Antibody Fv variants against a Paracoccaceae dihydrodipicolinate reductase

The target was a Paracoccaceae protein annotated as dihydrodipicolinate reductase. Its site consisted of strands and adjoining loops, with leucines and aromatic residues set among several arginines. All structures here were modelled, and each outcome was a predicted change in binding, with nothing measured.

Target sequence: MITAIFLSLMATSAAAQETLIKRSDFLSAVATNILEIRLLSLQLKVLDSGEITGKAFGRGVTGSWEWTDGFFCRSMTWGDRELEYNCQQVKKDGASLIFTSDKGTGRSATFYLRPETQ

Starting Fv: VH: QVQLVQSGAEVKKPGSSVKVSCKASGYTFTSHLISWVRQAPGQGLEYLGIINPERGYTNYNEKFKGRVTITADKSTSTAYMELSSLRSEDTAVYYCARLVFFPFTGGILLDVWGQGTMVTVSS VL: DVVMTQSPLSLPVTLGQPASISCRSSQSLLFLNSFDALYWFQQRPGQSPRRLIYEASNRDSGVPDRFSGSGSGTDFTLKISRVEAEDVGVYYCMQSVEFPLTFGQGTKLEIK

In silico complex, binder last:
Amino acid sequence: MITAIFLSLMATSAAAQETLIKRSDFLSAVATNILEIRLLSLQLKVLDSGEITGKAFGRGVTGSWEWTDGFFCRSMTWGDRELEYNCQQVKKDGASLIFTSDKGTGRSATFYLRPETQ
Amino acid sequence: QVQLVQSGAEVKKPGSSVKVSCKASGYTFTSHLISWVRQAPGQGLEYLGIINPERGYTNYNEKFKGRVTITADKSTSTAYMELSSLRSEDTAVYYCARLVFFPFTGGILLDVWGQGTMVTVSS
Amino acid sequence: DVVMTQSPLSLPVTLGQPASISCRSSQSLLFLNSFDALYWFQQRPGQSPRRLIYEASNRDSGVPDRFSGSGSGTDFTLKISRVEAEDVGVYYCMQSVEFPLTFGQGTKLEIK
């Protein structure tokens, strides 16, 4: 399975990155946005219901998430590959969200927040 | 059959630019990324960059400091790599390679490689 | 960048004997707690690289079963159980856990 290659390719901005601790702050960031990694044709929608939907390279993504102790904890299926439950630290950096696996100690992925109306 | 066919060898002077083409056939061009990799004589493989041909999104190896530009023309199913401000150490064989997803086993692989394009930079 | 280190860089082998090539990464290649993003390529003299092994241990289609990959995390091995004349060439490991994609230095396999 081609797993989306997640890089911190964003130039560091003068504005500080904000770690999202509250579920409500996370939902405010994602509620009207598609999470996108353009290089990989990856688009995800994170729903208040606890569902994740989307696609990557023409294959469907489905999953579930919960907010636990300040972390985004999710399981996903991408095509026929299961991505195991993992809790991720979430930082907001302008129009991007940075997810860092293993409660902030693992690898990071940066998603662009694309408004759904675009 | 999937093929990547590259343009012919080039001899260039230092300070000039080279543009190598990579024509894809045998698959839907926009369904896979195209990567560019080079190999200096007697040396190993070095990643230059990658393009998603669907909308032209790219990632470049920062080592080249903006000297590399990768483009794609969907109407001709052709990817291009341009390297500017050439130096003698840019003498290498330049390859394009298709990046593939394995649907049932999962994997990222540069699965089909072009035949290579020799670029010689000499005074 | 993820640094990939191969050893040995030169590997003379007697025909019919086993060969083993090591690849170490400066960071874990385990991706999404699911698979190791480690790949092996073969480049025969005068040819473009050819894929051999994906996700550390899976042989690509058409690769003879004398080739096998193993390892996890930061330490990986490519083995050839019985070296044949057509196996002469340079072998590279590559990581795809993050950009830029990076390769090992290559291991040149030669027949003694």
């Amino acid at each position: 399975m081609i797993t989306a290659i997640f890089l911190s390719l964003m130039a560091t901005s003068a504005a500080a990155q904000e770690t999202l601790i509250k579920r409500s702050d996370f939902l405010s960031a994602v509620a009207t946005n598609i999470l996108e990694i353009r290089l990989l044709s990856l688009q995800l929608k994170v729903l208040d219901s606890g569902e994740i939907t989307g696609k990557a390279f023409g294959r469907g993504v489905t999953g579930s998430w919960e907010w636990t102790d300040g972390f985004f904890c999710r399981s996903m299926t991408w095509g026929d590959r299961e991505l195991e439950y993992n809790c991720q630290q979430v930082k907001k950096d302008g129009a991007s969200l940075i997810f860092t696996s293993d409660k902030g100690t693992g690898r990071s992925a940066t998603f662009y927040l694309r408004p759904e109306t675009q | 059959q999937v093929q990547l066919v590259q343009s012919g060898a080039e001899v260039k002077k230092p300070g000039s630019s080279v543009k190598v083409s990579c024509k894809a056939s045998g698959y839907t061009f926009t369904s896979h990324l195209i990567s560019w990799v080079r190999q200096a004589p007697g040396q190993g493989l070095e990643y230059l960059g990658i393009i998603n041909p669907e909308r032209g999104y790219t990632n470049y190896n920062e080592k080249f400091k903006g000297r590399v530009t990768i483009t794609a023309d969907k109407s001709t199913s052709t990817a291009y790599m341009e390297l500017s401000s050439l130096r003698s150490e840019d003498t290498a064989v330049y390859y394009c390679a298709r990046l593939v997803f394995f649907p049932f086993t999962g994997g990222i692989l540069l699965d089909v490689w072009g035949q290579g394009t020799m670029v010689t930079v000499s005074s | 960048d993820v640094v990939m280190t191969q050893s040995p860089l030169s590997l003379p082998v007697t025909l019919g004997q086993p060969a083993s090539i090591s690849c170490r990464s400066s960071q874990s290649l385990l991706f999404l707690n699911s698979f190791d993003a480690l790949y092996w390529f073969q480049q025969r003299p005068g040819q473009s690289p050819r894929r051999l092994i994906y996700e550390a241990s899976n042989r690509d289609s058409g690769v003879p079963d004398r080739f096998s990959g193993s390892g996890s995390g930061t330490d990986f091995t490519l083995k050839i159980s019985r070296v044949e004349a057509e196996d002469v060439g340079v072998y590279y490991c590559m990581q795809s856990v993050e950009f830029p994609l990076t390769f090992g230095q290559g291991t040149k396999l030669e027949i003694k």

Numbering runs sequentially along each chain. Binder residues are marked HC or LC for heavy or light chain, and unmarked residues belong to the target. In the starting model, CDR-H2 met the R38–S41 loop, CDR-H3 reached F57 and W78, and the light chain engaged R81 and R107.

The first mutant was HC N52→I/LC F31→T. HC N52 lay against L39 and hydrogen-bonded to its backbone and to S41, while LC F31 had no consistent partner. The pair was disfavored by the calculation. The Fv could not be placed reliably, so the reason is an inference: an isoleucine side chain cannot supply those hydrogen bonds.

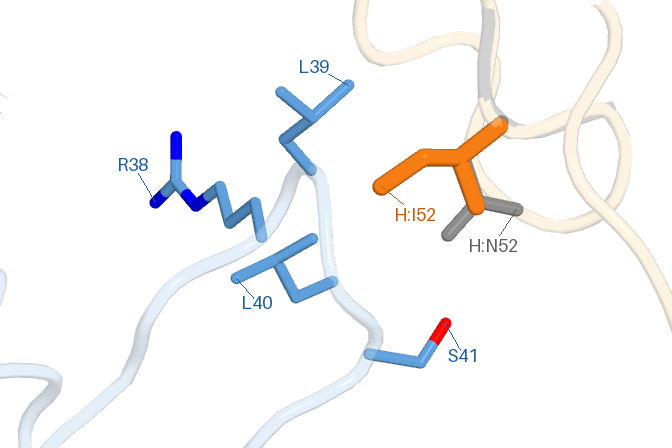
HC N52→I laid onto the earlier pose near target R38–S41, with the old side chain gray, the new one orange and target residues blue. Each close-up shows one of several predicted models, with close polar atoms joined by dashes; only those that persist from model to model count as bonds in the text.

In HC L99→I/LC S34→V, the leucine had no lasting contact and the serine only grazed R81 and E82. The mutant ranked about level, and the starting design stayed. In a shifted pose, CDR-H3 picked up L40, A56 and W78 while HC L33 left L39, changes that may have offset each other.

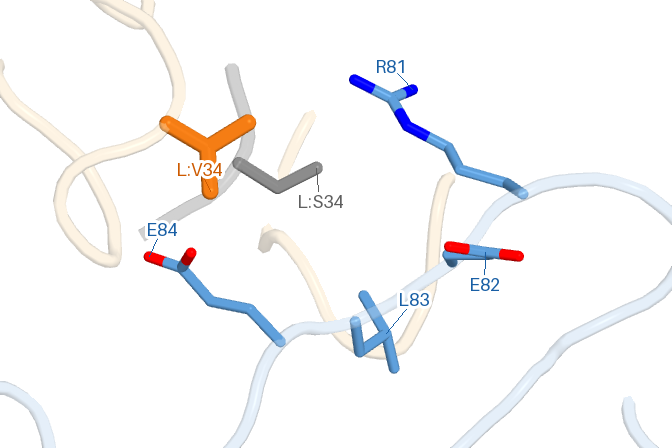
LC S34→V with target R81, E82, L83 and E84.

HC V100→M/LC L32→S/LC E55→W replaced an unengaged CDR-H3 valine, a leucine resting on L83 and a glutamate salt-bridged to R81. It ranked higher and became the current lead. None of the new side chains held a steady contact, but the pose moved, bringing HC F101 onto L40 and HC F104 onto L42 and L44, while HC L33 left L39 and LC F35 left R81. Better hydrophobic burial of CDR-H3 may explain the gain, though no single substitution could be credited.

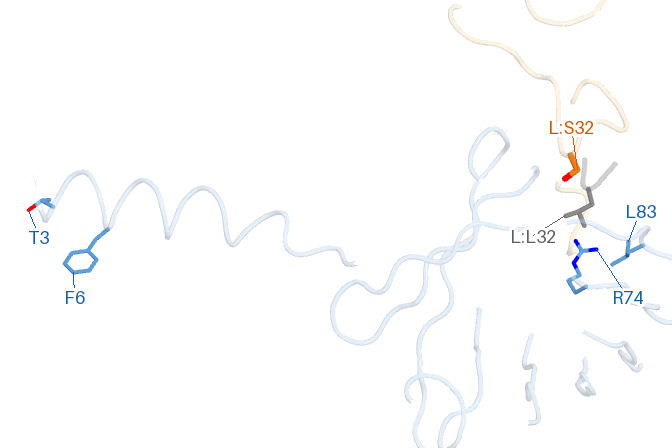
LC L32→S with target T3, F6, R74 and L83.

HC I50→F/HC Y57→F altered two CDR-H2 residues that leaned on L39 and R38, respectively. This mutant ranked below the current lead. Both contacts survived, HC F57 also reached L39, and HC F104 gained A56, so the contacts did not explain the drop.

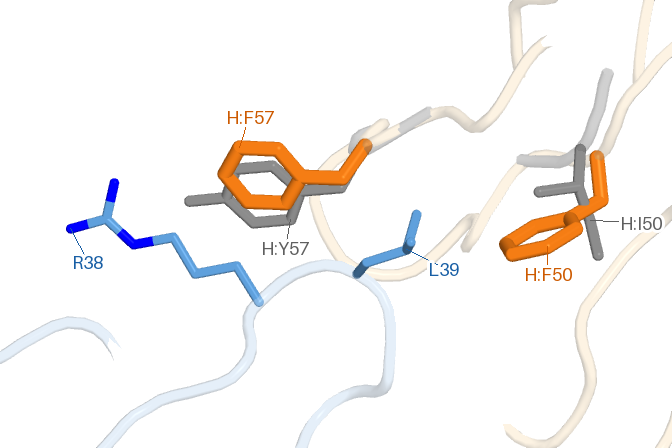
HC I50→F/HC Y57→F with target R38 and L39.

HC N52→D/LC F31→I changed the asparagine bonded to L39 and S41, along with a phenylalanine that now lay against R107. The calculation strongly disfavored it, and no dependable pose emerged. Aspartate has nearly the shape of asparagine but adds a charge and cannot donate a side-chain hydrogen bond, probably a poor match for this loop. Losing the light-chain ring may also have mattered.

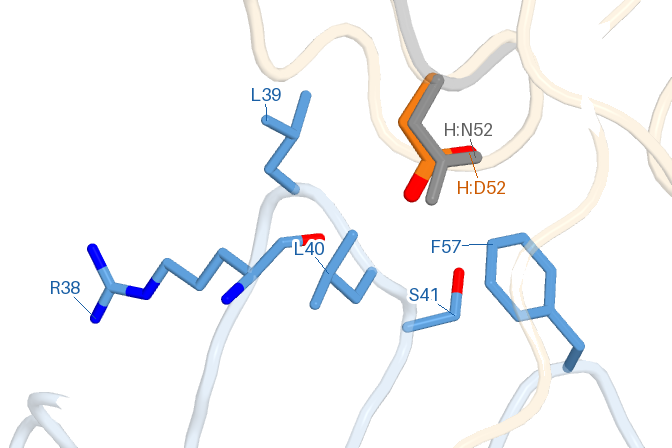
HC N52→D laid onto the earlier pose, with target R38–S41 and F57.

In HC L33→N/LC F99→A, the CDR-H1 leucine had touched F57 and the CDR-L3 phenylalanine had touched L39. The mutant ranked lower. HC N33 kept F57 and added a hydrogen bond to the L39 backbone, but LC A99 made no stable contact. The new bond apparently did not repay the lost hydrophobic surface.

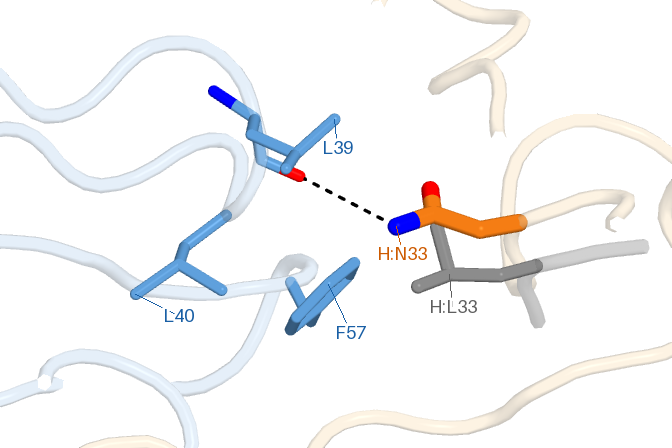
HC L33→N with target L39, L40 and F57.

HC N52→W/LC L29→Y put aromatics in place of the asparagine at L39 and S41 and a leucine that brushed R107. It ranked far below the current lead. The pose was too uncertain to read, but an indole would be unlikely to reproduce the small amide's hydrogen bonds and could crowd the loop.

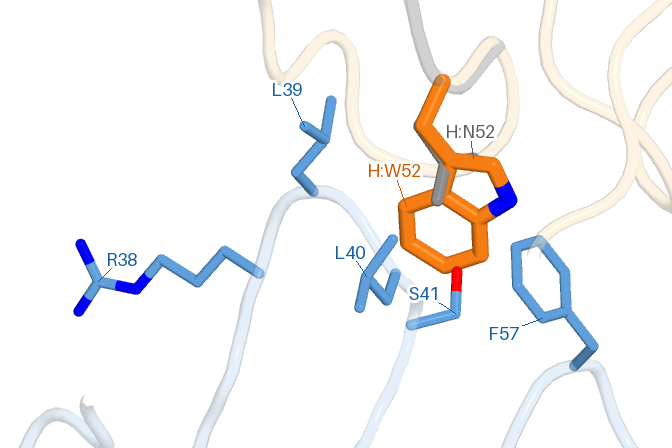
HC N52→W laid onto the earlier pose, with target R38–S41 and F57.

HC Y57→L/LC F31→L/LC N33→S replaced a tyrosine on R38, a phenylalanine on R107 and an asparagine hydrogen-bonded to D102. It was disfavored. HC L57 retained R38 and added L39, whereas both light-chain positions let go of the target. Those CDR-L1 losses were the likelier cause, perhaps partly because a ring lies along an arginine better than leucine does.

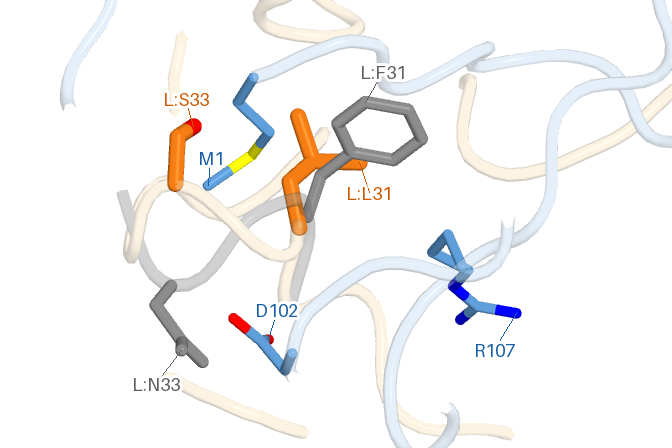
LC F31→L/LC N33→S with target M1, D102 and R107.

HC N52→Q/LC L29→Y lengthened the amide that held L39 and S41 and again replaced the leucine skimming R107. The mutant ranked lower. HC Q52 still touched L39 and bonded to S41, but its backbone partner became R38, and LC Y29 found no steady partner. The pose shifted, breaking the hydrogen bonds from HC E54 to S41 and from the LC S28 backbone to R107. With the same light-chain substitution, glutamine cost less than tryptophan, suggesting that an amide suited this spot.

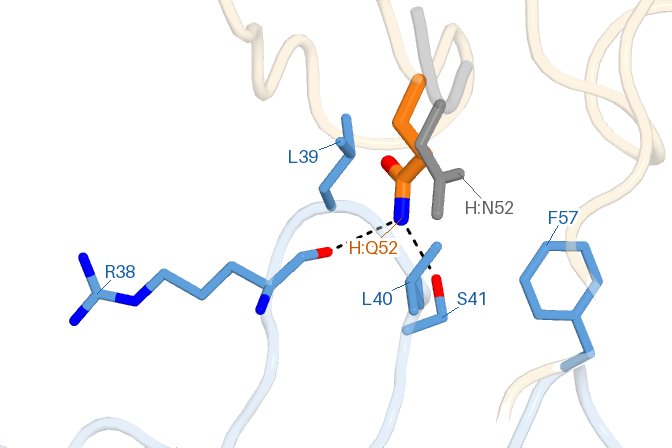
HC N52→Q with target R38–S41 and F57.

HC S31→I/HC R55→K involved residues in only glancing contact with F57 and E36, respectively. The calculation disfavored it. HC I31 still only grazed F57, HC K55 lost touch with E36, and HC N52 gained a bond to the R38 backbone. These small changes offered no clear explanation.

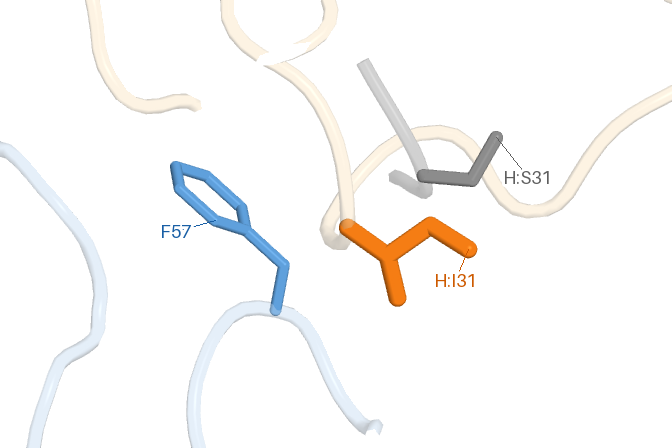
HC S31→I with target F57.

HC L33→A/HC F102→V shortened a leucine that contacted F57 and a phenylalanine that lay along R81. It ranked lower. HC A33 scarcely reached F57, while HC V102 kept R81 and added W78. Reduced hydrophobic bulk plausibly outweighed this and the gains elsewhere, HC N52 bonding to the R38 backbone and LC F99 meeting I5.

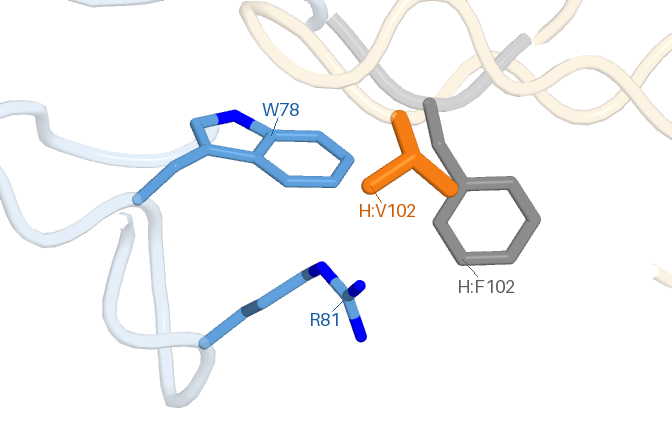
HC F102→V with target W78 and R81.

In HC E54→Q/HC G106→P, the glutamate had hydrogen-bonded to S41 and the CDR-H3 glycine had no regular contact. The mutant was strongly favored and became the current lead. HC Q54 kept the S41 bond, and HC P106 made no steady contact itself. The pose changed, however: HC M100 settled against F57 and W78, HC F102 reached L42, HC F104 left L42 and L44, and HC P103 left W78. Proline may have restricted CDR-H3 to a better-fitting shape, but its effect could not be separated from removal of the glutamate's charge.

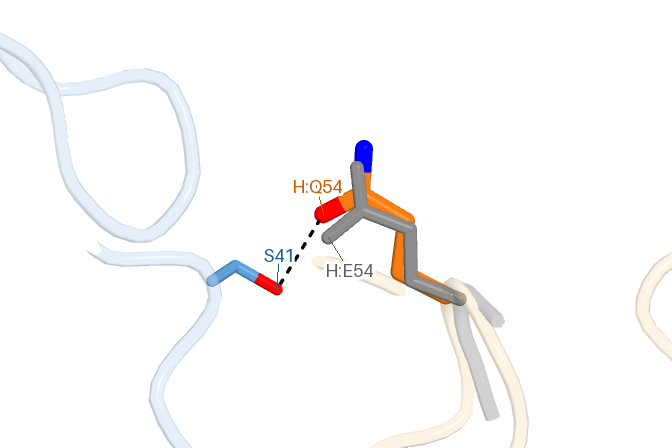
HC E54→Q with target S41.

HC L33→I/HC I50→T changed the side chains resting on F57 and L39, respectively. It ranked far lower. HC I33 held F57, but HC T50 hardly met L39, which also lost HC Y57 while gaining LC F99. Farther away, HC F104 left S108 and HC T105 lost its hydrogen bond to R81. A smaller, polar residue beside L39 was a likely liability, though the branching of HC I33 could have contributed.

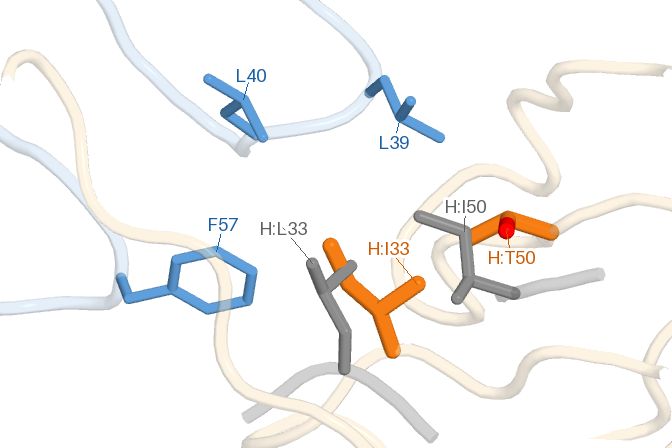
HC L33→I/HC I50→T with target L39, L40 and F57.

HC F104→L/LC V97→L replaced a ring now seated among target Q88, F99, S108 and A109, and a valine against R107. The pair was disfavored. LC L97 kept R107, while HC L104 touched R107, S108 and A109 but no longer Q88 or target F99, and the HC T105 bond to R81 disappeared. Leucine probably covered this strand surface less well than phenylalanine.

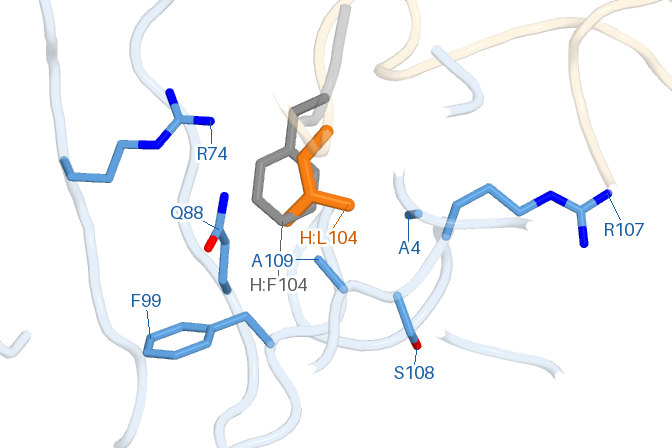
HC F104→L with target A4, R74, Q88, F99 and R107–A109.

HC Y57→D/LC W55→E put acids in place of a tyrosine lying on R38 and L39 and a tryptophan now lying on R81. It ranked higher and became the current lead. HC D57 kept both contacts and formed a salt bridge with R38, and the restored LC E55 paired with R81. HC N52 gained a bond to the R38 backbone, although HC Q54 lost S41 and HC R55 came against the like-charged R38. Complementing the target's arginines was the likely benefit, which suggests that the earlier mutant carrying LC W55 had gained through its other substitutions.

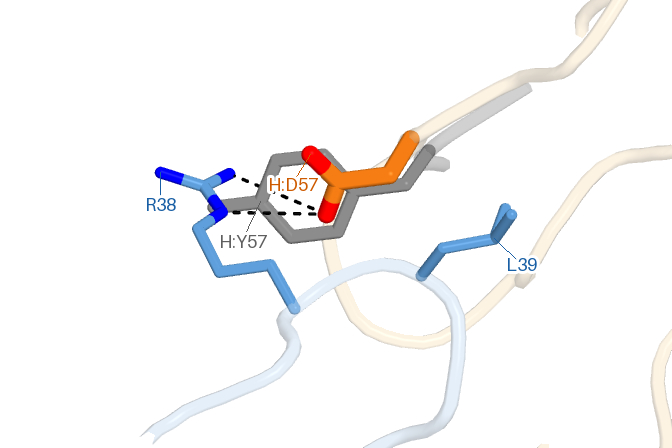
HC Y57→D with target R38 and L39.

HC F101→L/HC T105→S trimmed a phenylalanine on L40 and a threonine that hydrogen-bonded to R81 and nestled against R81 and L83. The ranking was essentially unchanged, and the current lead stayed. HC L101 still met L40, and HC S105 kept the hydrogen bond without the packing, so neither the ring nor the methyl group seemed essential.

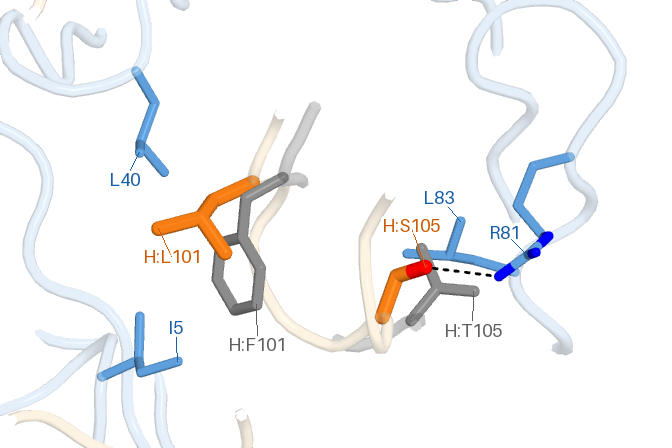
HC F101→L/HC T105→S with target I5, L40, R81 and L83.

The best design overall carried HC E54→Q/HC Y57→D/HC V100→M/HC G106→P/LC L32→S. It ranked far above the start in predicted binding, and its interface was modelled with confidence.

Final Fv: VH: QVQLVQSGAEVKKPGSSVKVSCKASGYTFTSHLISWVRQAPGQGLEYLGIINPQRGDTNYNEKFKGRVTITADKSTSTAYMELSSLRSEDTAVYYCARLMFFPFTPGILLDVWGQGTMVTVSS VL: DVVMTQSPLSLPVTLGQPASISCRSSQSLLFSNSFDALYWFQQRPGQSPRRLIYEASNRDSGVPDRFSGSGSGTDFTLKISRVEAEDVGVYYCMQSVEFPLTFGQGTKLEIK

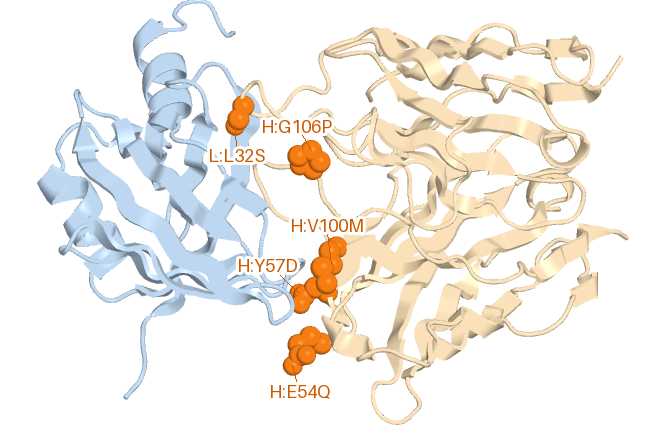
The final complex, with the target pale blue, the binder pale orange and side chains that differ from the start as orange spheres.

At the R38–S41 loop, the predictions favored asparagine at HC 52 to bond with the backbone and S41, supported by HC I50 on L39 and HC L33 on F57. In CDR-H3 they favored substantial hydrophobic side chains: HC M100 against F57 and W78, HC F102 among L42, A56, V61, M76, W78 and L83, and HC F104 beside Q88 and target F99. Proline at HC 106 together with glutamine at HC 54 gave the largest predicted gain, while leucine at HC 101 with serine at HC 105 was tolerated. For the target's arginines, the preferred design offered HC D57 to R38, LC E55 to R81, and the LC F31 ring and CDR-L1 backbone to R107.

Because substitutions always came in groups, each positional preference remained an inference. With that caution, the predictions argued against replacing HC N52, even with a close relative, against changing the size or polarity of HC L33 and HC I50, and against trading the rings at HC 102, HC 104 or LC 31 for smaller side chains.